Substitutions in a minibinder against a methyl-accepting transducer domain-containing protein

The target is a methyl-accepting transducer domain-containing protein from Eubacteriales, possibly a single domain of it.

Target sequence: MDFLKDHEAVQQMLCLMRENGKGEEAEEFLWLIECVDNMEQQYSSVLVELQEIRKQLEQTQVPEQASMKDQVLDALQAVQEKLEQARNQLATVKDKIISWTKNTLEDVKRLGSTALDTAISTLGVQTMLKSMEDKTFDSMQDIQASIRKVETIGEELRSAGAHLKNAGHTAIGRETQQVDGGQVGRFETAVLSPMRAIHSVLADMNRIIYSAEDAVDELKEAAEQCRGKHEKPSVRQQLEQKKVENTAISTPKPGKKLKGTER

Starting binder sequence: SVERRRSRILRRFLPRFEKELRRNGATPEQIAEARRQAEALLDEFARDPSPAGRRALYDQMATFKSTFLDEVARSR

Co-folded model of the target and the binder:
């Protein structure tokens, strides 16, 4: 597994940002990188677990709930396909970050460090992160609905076990409950508990994707504020400056020009 | 900037949360209450713009969402 945070270009960009007074931007960029690395690891883990859950559920015999079992299996397959698409999108996000980083490092070498603010505005991963968030969110909800069905299947298995225990109680003292309890225990361990774990992981991933989108927004906002200060004062500031010039008779303030509020 | 950040977070968070609420059978009144509580949560916790403060805010938002959805499910 190749962590994006260990990529030479990423480390050079972080150093470049810090050396040019962009420590906050570097922090947001690093946060984005860490989110991408985390998501890549978690998508891979969830997809493996989903495949195992599907196998275990398929092997579980619940003849009175066969339709519900099939509905869950169909839902899990659809979730797996959706999360595979999100993982492919993440690979594209990773490639875009690397490509953007390399191009930006070259632009700074050629044009100087002021190119960095302009380059940050071109980092184009937000639409793909949002699409990944949608897929992960929808998957999380589909898993939650399937858990309710799996709980119903588990209740049916427990009820069947209780019925066999009552029938065996009239027999010559044999214990049939261990066989039925083993089936219920295996279902809980192999299907139900892993589905709840996947739901929890998907909820965490959804939060991480959202946090990555916010890091990109904050990074771009900081770069826009720097450019705005140098190039385009607000209309309100321009009008106020003209009013002052029209009424100013005596004392301009040397060395302090249009630097009012910088935000 | 705090207000701009707050607005951006709400615009991203609320449509997805409301979609989730509708998929879980929330009434229009429950959706309106969820919106009010989300706004109040951001008013309280959006004051720290640092990455650590925003991580804490996102943890609080996740907890709030989970709790509210559980209450909607129980009310059906």
């Amino acid at each position: 597994m190749d962590f994006l945070k260990d990529h030479e270009a990423v480390q050079q960009m972080l150093c470049l940002m810090r050396e040019n007074g962009k420590g906050e931007e570097a922090e947001e960029f690093l946060w984005l990188i860490e989110c991408v690395d985390n998501m890549e690891q978690q998508y891979s883990s969830v997809l493996v677990e989903l495949q195992e859950i599907r196998k275990q559920l398929e092997q579980t015999q619940v003849p009175e709930q066969a339709s519900m079992k099939d509905q869950v299996l169909d839902a899990l397959q659809a979730v797996q396909e959706k999360l595979e698409q999100a993982r492919n999108q993440l690979a594209t996000v990773k490639d875009k970050i690397i490509s953007w980083t390399k191009n930006t490092l070259e632009d700074v070498k050629r044009l100087g460090s002021t190119a960095l603010d302009t380059a940050i505005s071109t980092l184009g991963v937000q639409t793909m992160l949002k699409s990944m968030e949608d897929k992960t969110f929808d998957s999380m909800q589909d898993i939650q609905a399937s858990i309710r069905k799996v709980e119903t299947i588990g209740e049916e298995l427990r009820s069947a076990g209780a019925h066999l225990k009552n029938a065996g109680h009239t027999a010559i003292g044999r214990e049939t409950q261990q066989v039925d309890g083993g089936q219920v225990g295996r279902f809980e361990t192999a299907v139900l508990s892993p589905m709840r774990a996947i739901h929890s992981v998907l909820a965490d991933m959804n939060r991480i994707i959202y946090s990555a989108e916010d890091a990109v927004d904050e990074l771009k906002e900081a770069a826009e504020q720097c450019r705005g200060k140098h190039e385009k004062p607000s209309v309100r500031q321009q009008l106020e400056q003209k009013k002052v010039e029209n009424t100013a008779i005596s004392t301009p303030k040397p060395g302090k020009k249009l630097k009012g509020t910088e935000r | 900037s705090v207000e701009r950040r707050r607005s951006r977070i709400l615009r991203r968070f609320l449509p997805r949360f409301e979609k989730e609420l509708r998929r879980n059978g929330a009434t229009p009144e429950q959706i309106a209450e969820a919106r009010r509580q989300a706004e109040a949560l951001l008013d309280e916790f959006a004051r720290d713009p640092s990455p650590a403060g925003r991580r804490a805010l996102y943890d609080q938002m996740a907890t709030f969402k989970s709790t509210f959805l559980d209450e909607v499910a129980r009310s059906r």

All structures and binding outcomes here are computed predictions, with no measured affinities behind them.

The first candidate is R5E, in helix 1 of the binder, where R5 packs against target E218 and forms a salt bridge with it. It ranks far worse than the starting design, which remains the parent sequence. The variant cannot be placed reliably on the target, probably because the charge reversal turns attraction to E218 into repulsion.

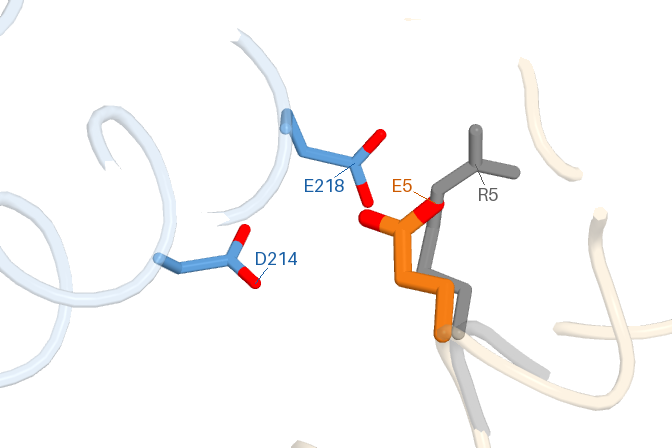
R5E is overlaid on the parent's pose near target D214 and E218, with the old side chain in gray, the new one in orange and target residues in blue. These views use one predicted model apiece and draw its polar contacts as dashes; the discussion ignores those that don't recur across predictions.

L14S changes a helix 1 leucine that makes no steady contact with the target. The substitution is predicted to be neutral and is not kept. Serine makes no lasting contact either, and although some contacts rearrange elsewhere, the interface seems to depend little on this side chain.

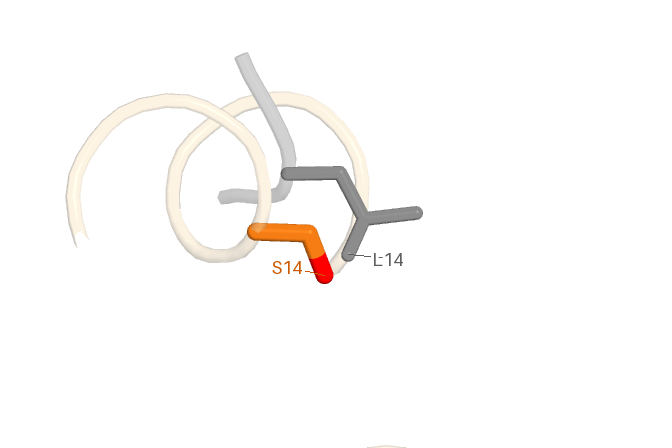
L14S is shown with no target residue close enough to draw.

R55K/S66F alters helix 3, where binder R55 rests on target W31 and S66 has no regular partner. This candidate ranks better and becomes the parent sequence. The pose shifts: K55 lets go of W31, binder R54 now packs there, and F66 lies against target F137 and M140. Covering that hydrophobic patch plausibly explains the gain, but neither substitution is tested alone, so neither can take the credit.

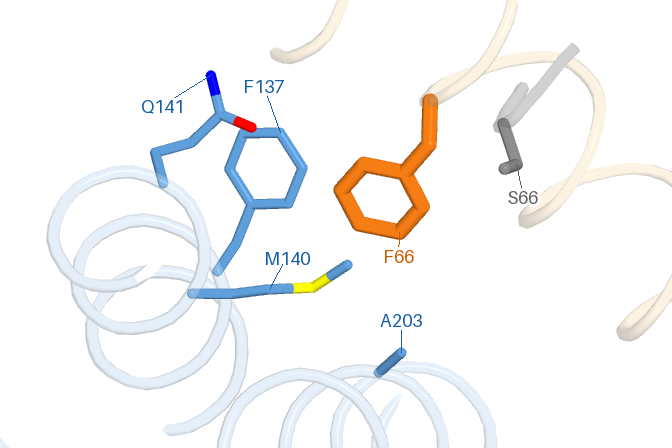
S66F is shown with target F137, M140, Q141 and A203.

Next door, T67S removes a methyl group from a binder residue with no persistent target contact. The ranking is essentially unchanged, and the parent stands. S67 also stays off the target, so this small change probably has little to disturb.

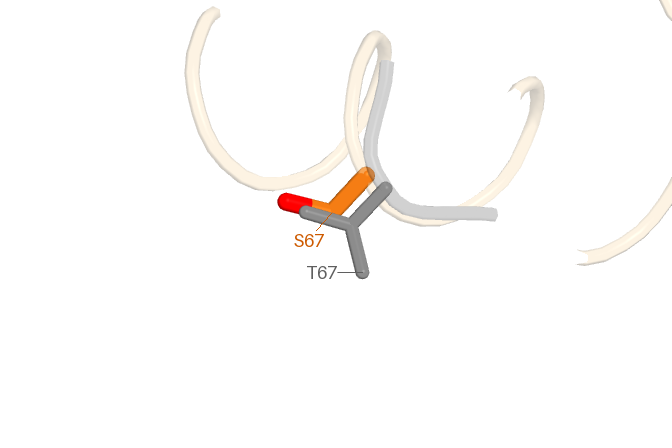
T67S is shown with no target residue within drawing range.

R8K concerns a helix 1 arginine that packs on target D217 and E221 and forms salt bridges with both and with E218. The candidate ranks worse and is dropped. No dependable binding pose emerges, even though the charge is conserved. Arginine's broad guanidinium group can engage several carboxylates at once, which lysine's compact amino group may fail to reproduce.

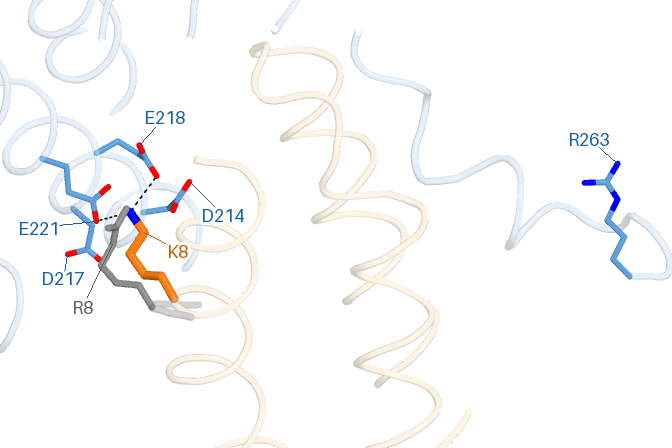
R8K is shown with target D214, D217, E218, E221 and R263.

In helix 2, E44A replaces a glutamate that has no steady hold on the target. It is predicted to be deleterious, so E44 stays. Alanine makes no contact of its own, while binder P51 loses its packing on target W31. The contacts offer no clear explanation, though an indirect effect on the binder's fold is possible.

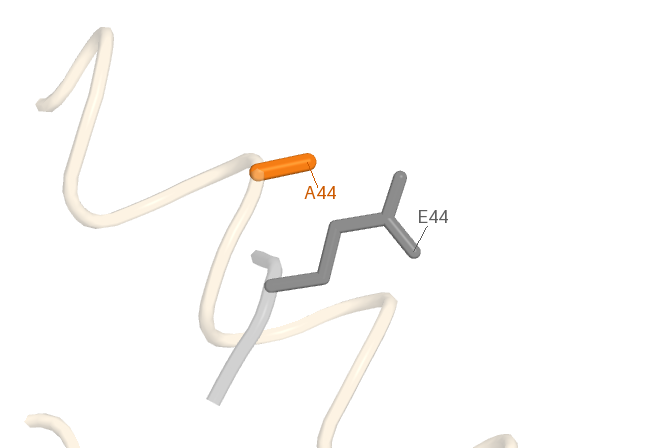
E44A is shown with no target residue near enough to include.

D59R reverses a charge in helix 3, where binder D59 packs on target R207 and forms a salt bridge with it. This ranks worse than the parent sequence, which is retained. The variant's placement is uncertain. The likely cost is the lost ion pair, perhaps compounded by setting one arginine against another.

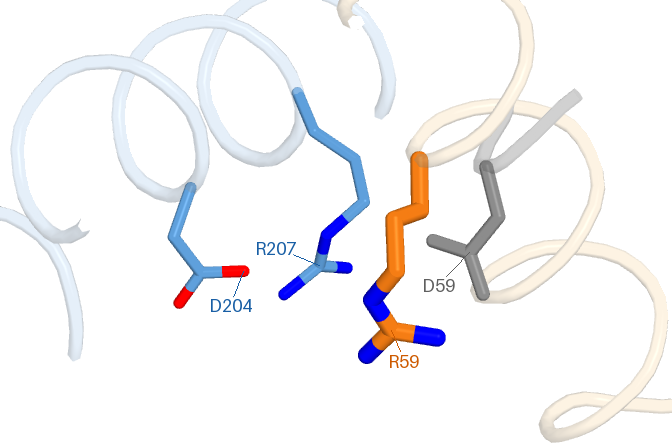
D59R is shown with target D204 and R207.

R54Y replaces a helix 3 arginine that bridges to target E28 and D214 while lying on W31. The prediction is deleterious, and the substitution is discarded. No convincing pose is found. Tyrosine could in principle pack against tryptophan, but it has no positive charge to offer the neighboring acids.

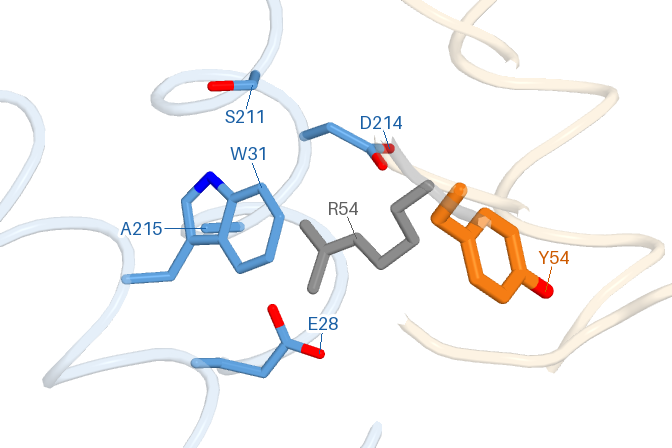
R54Y is overlaid on the parent's pose beside target E28, W31, S211, D214 and A215.

Back in helix 1, R16P changes a residue that forms salt bridges with target D134 and D138, packs on D134 and hydrogen bonds to its backbone. The candidate ranks worse and is set aside. P16 keeps no steady target contact. Proline also lacks the backbone NH that a helix needs, so both lost interactions and helix distortion may contribute.

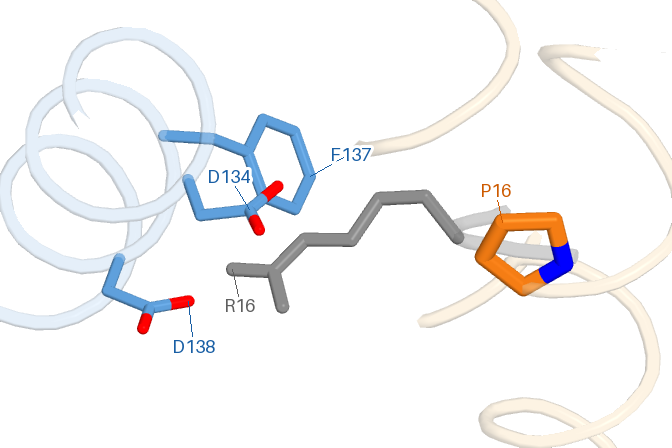
R16P is shown with target D134, F137 and D138.

One turn along, E20F replaces a binder glutamate that packs on target F137 but lies near the like charge of D138. It is predicted to be deleterious, leaving the parent unchanged. The model gives no trustworthy pose. Removing a like charge is evidently not enough, and a rigid, nonpolar ring may fit poorly at this acidic edge of the hydrophobic patch.

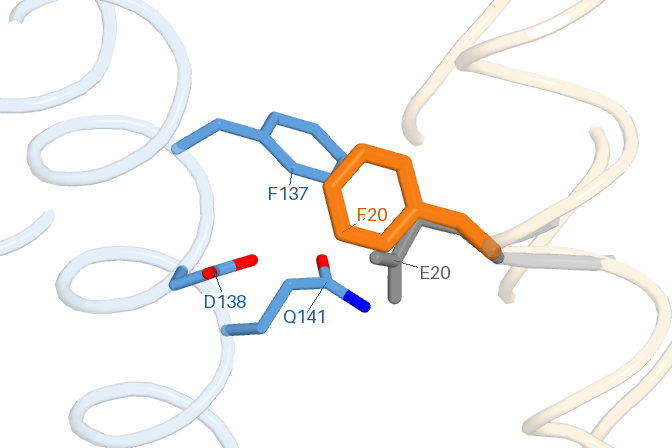
E20F is overlaid on the parent's pose near target F137, D138 and Q141.

D59L puts a nonpolar side chain in place of the binder aspartate paired with target R207. It ranks worse and is not adopted. As with D59R, the pose is poorly defined. Since leucine brings no repelling charge, the two results together suggest that the salt bridge itself matters.

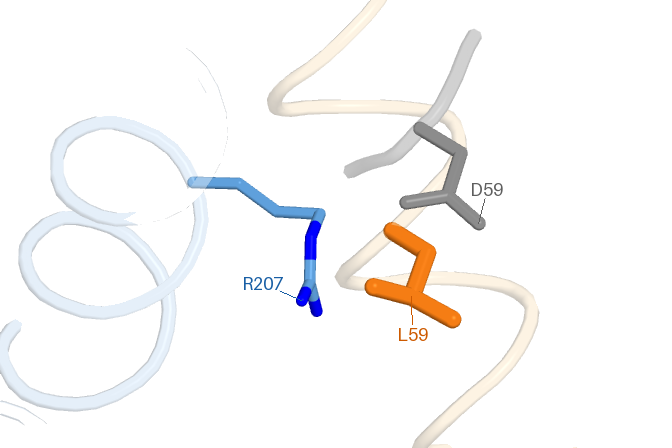
D59L is shown with target R207.

E20R returns to the binder glutamate beside target F137 and D138. This substitution is predicted to be beneficial and joins the parent sequence. R20 still packs on F137 and now forms salt bridges with D134 and D138. Elsewhere, binder K65 pairs with target E133 and F66 reaches Q144 and H199, while R4 and R8 lose some packing. Arginine probably succeeds where phenylalanine does not because it offers both a hydrocarbon stretch for the ring and a positive tip for the acids.

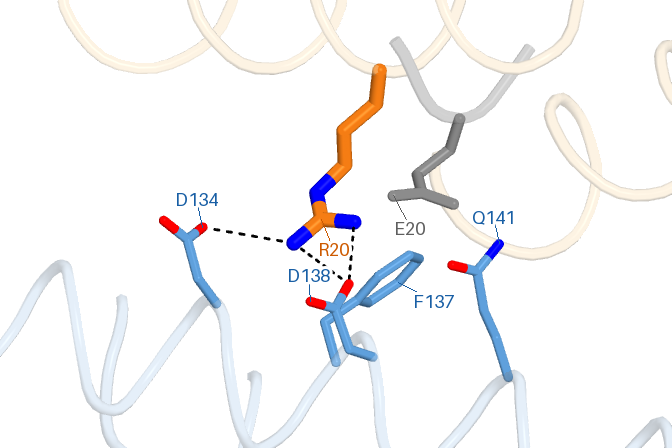
E20R is shown with target D134, F137, D138 and Q141.

R4Y/P51A changes binder R4, in helix 1, which hydrogen bonds to target Q225, and P51, in helix 3, which only grazes W31. The pair ranks worse, and neither change is kept. Y4 hydrogen bonds to E221 instead, A51 remains marginal, and binder R5 and R8 lose packing on target E218 and E221, respectively. A looser fit at the start of helix 1 may be responsible, but the substitutions' effects cannot be separated.

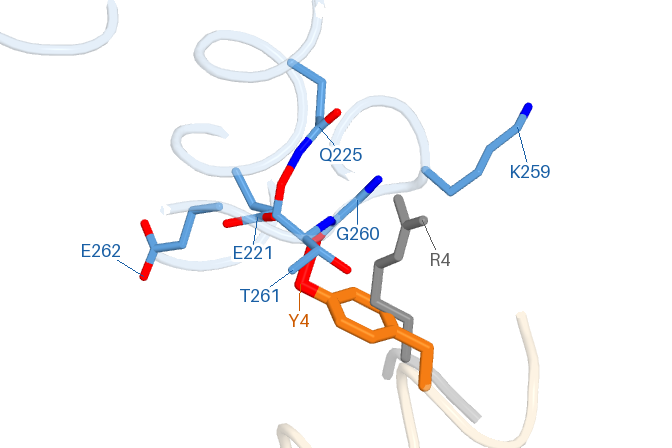
R4Y is shown with target E221, Q225 and nearby residues K259 to E262.

Y58H alters a helix 3 tyrosine that packs on target W31, R207, Y210, S211 and D214 and hydrogen bonds to D214. The candidate ranks far better and becomes the parent sequence. H58 gives up W31, keeps the other contacts and adds a hydrogen bond to S211. Nearby, binder R8 gains salt bridges to D214 and D217, while R5 and R12 lose theirs to D214. The smaller ring, whose nitrogens can donate or accept hydrogen bonds, probably fits this polar site more closely.

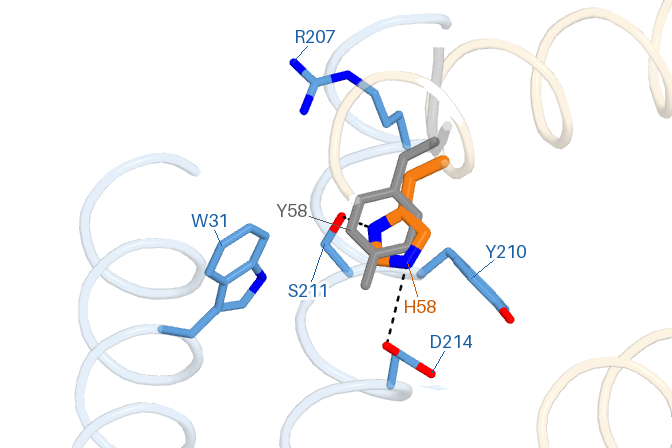
Y58H is shown with target W31, R207, Y210, S211 and D214.

R54W places a large aromatic side chain where the binder's arginine links target E28, D214 and W31. It ranks far worse, so R54 stays. W54 makes no sustained target contact, and binder R8 loses its bridges to D214 and D217, although R5 regains one to D214. Together with R54Y, this suggests that an uncharged ring cannot replace the arginine's ion pairs.

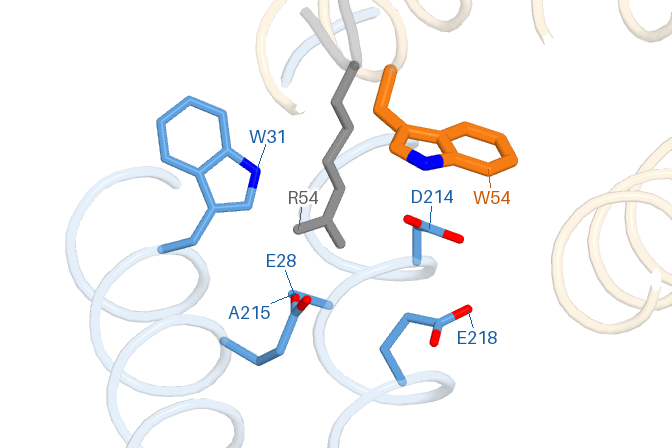
R54W is shown with target E28, W31, D214, A215 and E218.

The best design overall carries E20R/R55K/Y58H/S66F. It ranks far better than the starting design, and its interface is predicted with confidence.

Final binder sequence: SVERRRSRILRRFLPRFEKRLRRNGATPEQIAEARRQAEALLDEFARDPSPAGRKALHDQMATFKFTFLDEVARSR

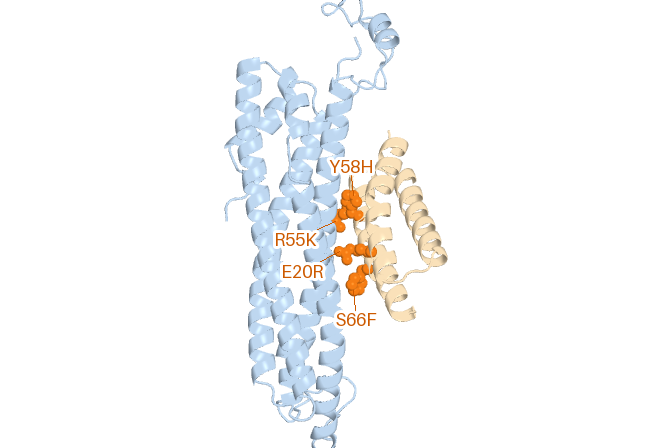
The whole final complex is shown with the target in pale blue, the binder in pale orange and the side chains that differ from the start as orange spheres.

For this target, the predictions favor a binder whose first helix presents arginines to acidic surfaces. Binder R5, R8 and R12 face the cluster of target D214, D217, E218 and E221, while R16 and R20 face the one formed by E133, D134 and D138. In helix 3, they favor arginine at 54 for target E28, D214 and W31, an acid at 59 for target R207, and histidine over tyrosine at 58 for hydrogen bonding to S211 and D214. A large hydrophobic side chain at 66 appears to suit the target's F137 and M140 patch, though that evidence comes from a paired substitution.

The predictions disfavor an acid at binder position 5, lysine at 8, proline at 16, the aromatic replacements tried at 20 and 54, and loss of the negative charge at 59. Away from the interface, positions 14 and 67 tolerate serine, but E44A cautions that a residue with no target contact can still affect predicted binding.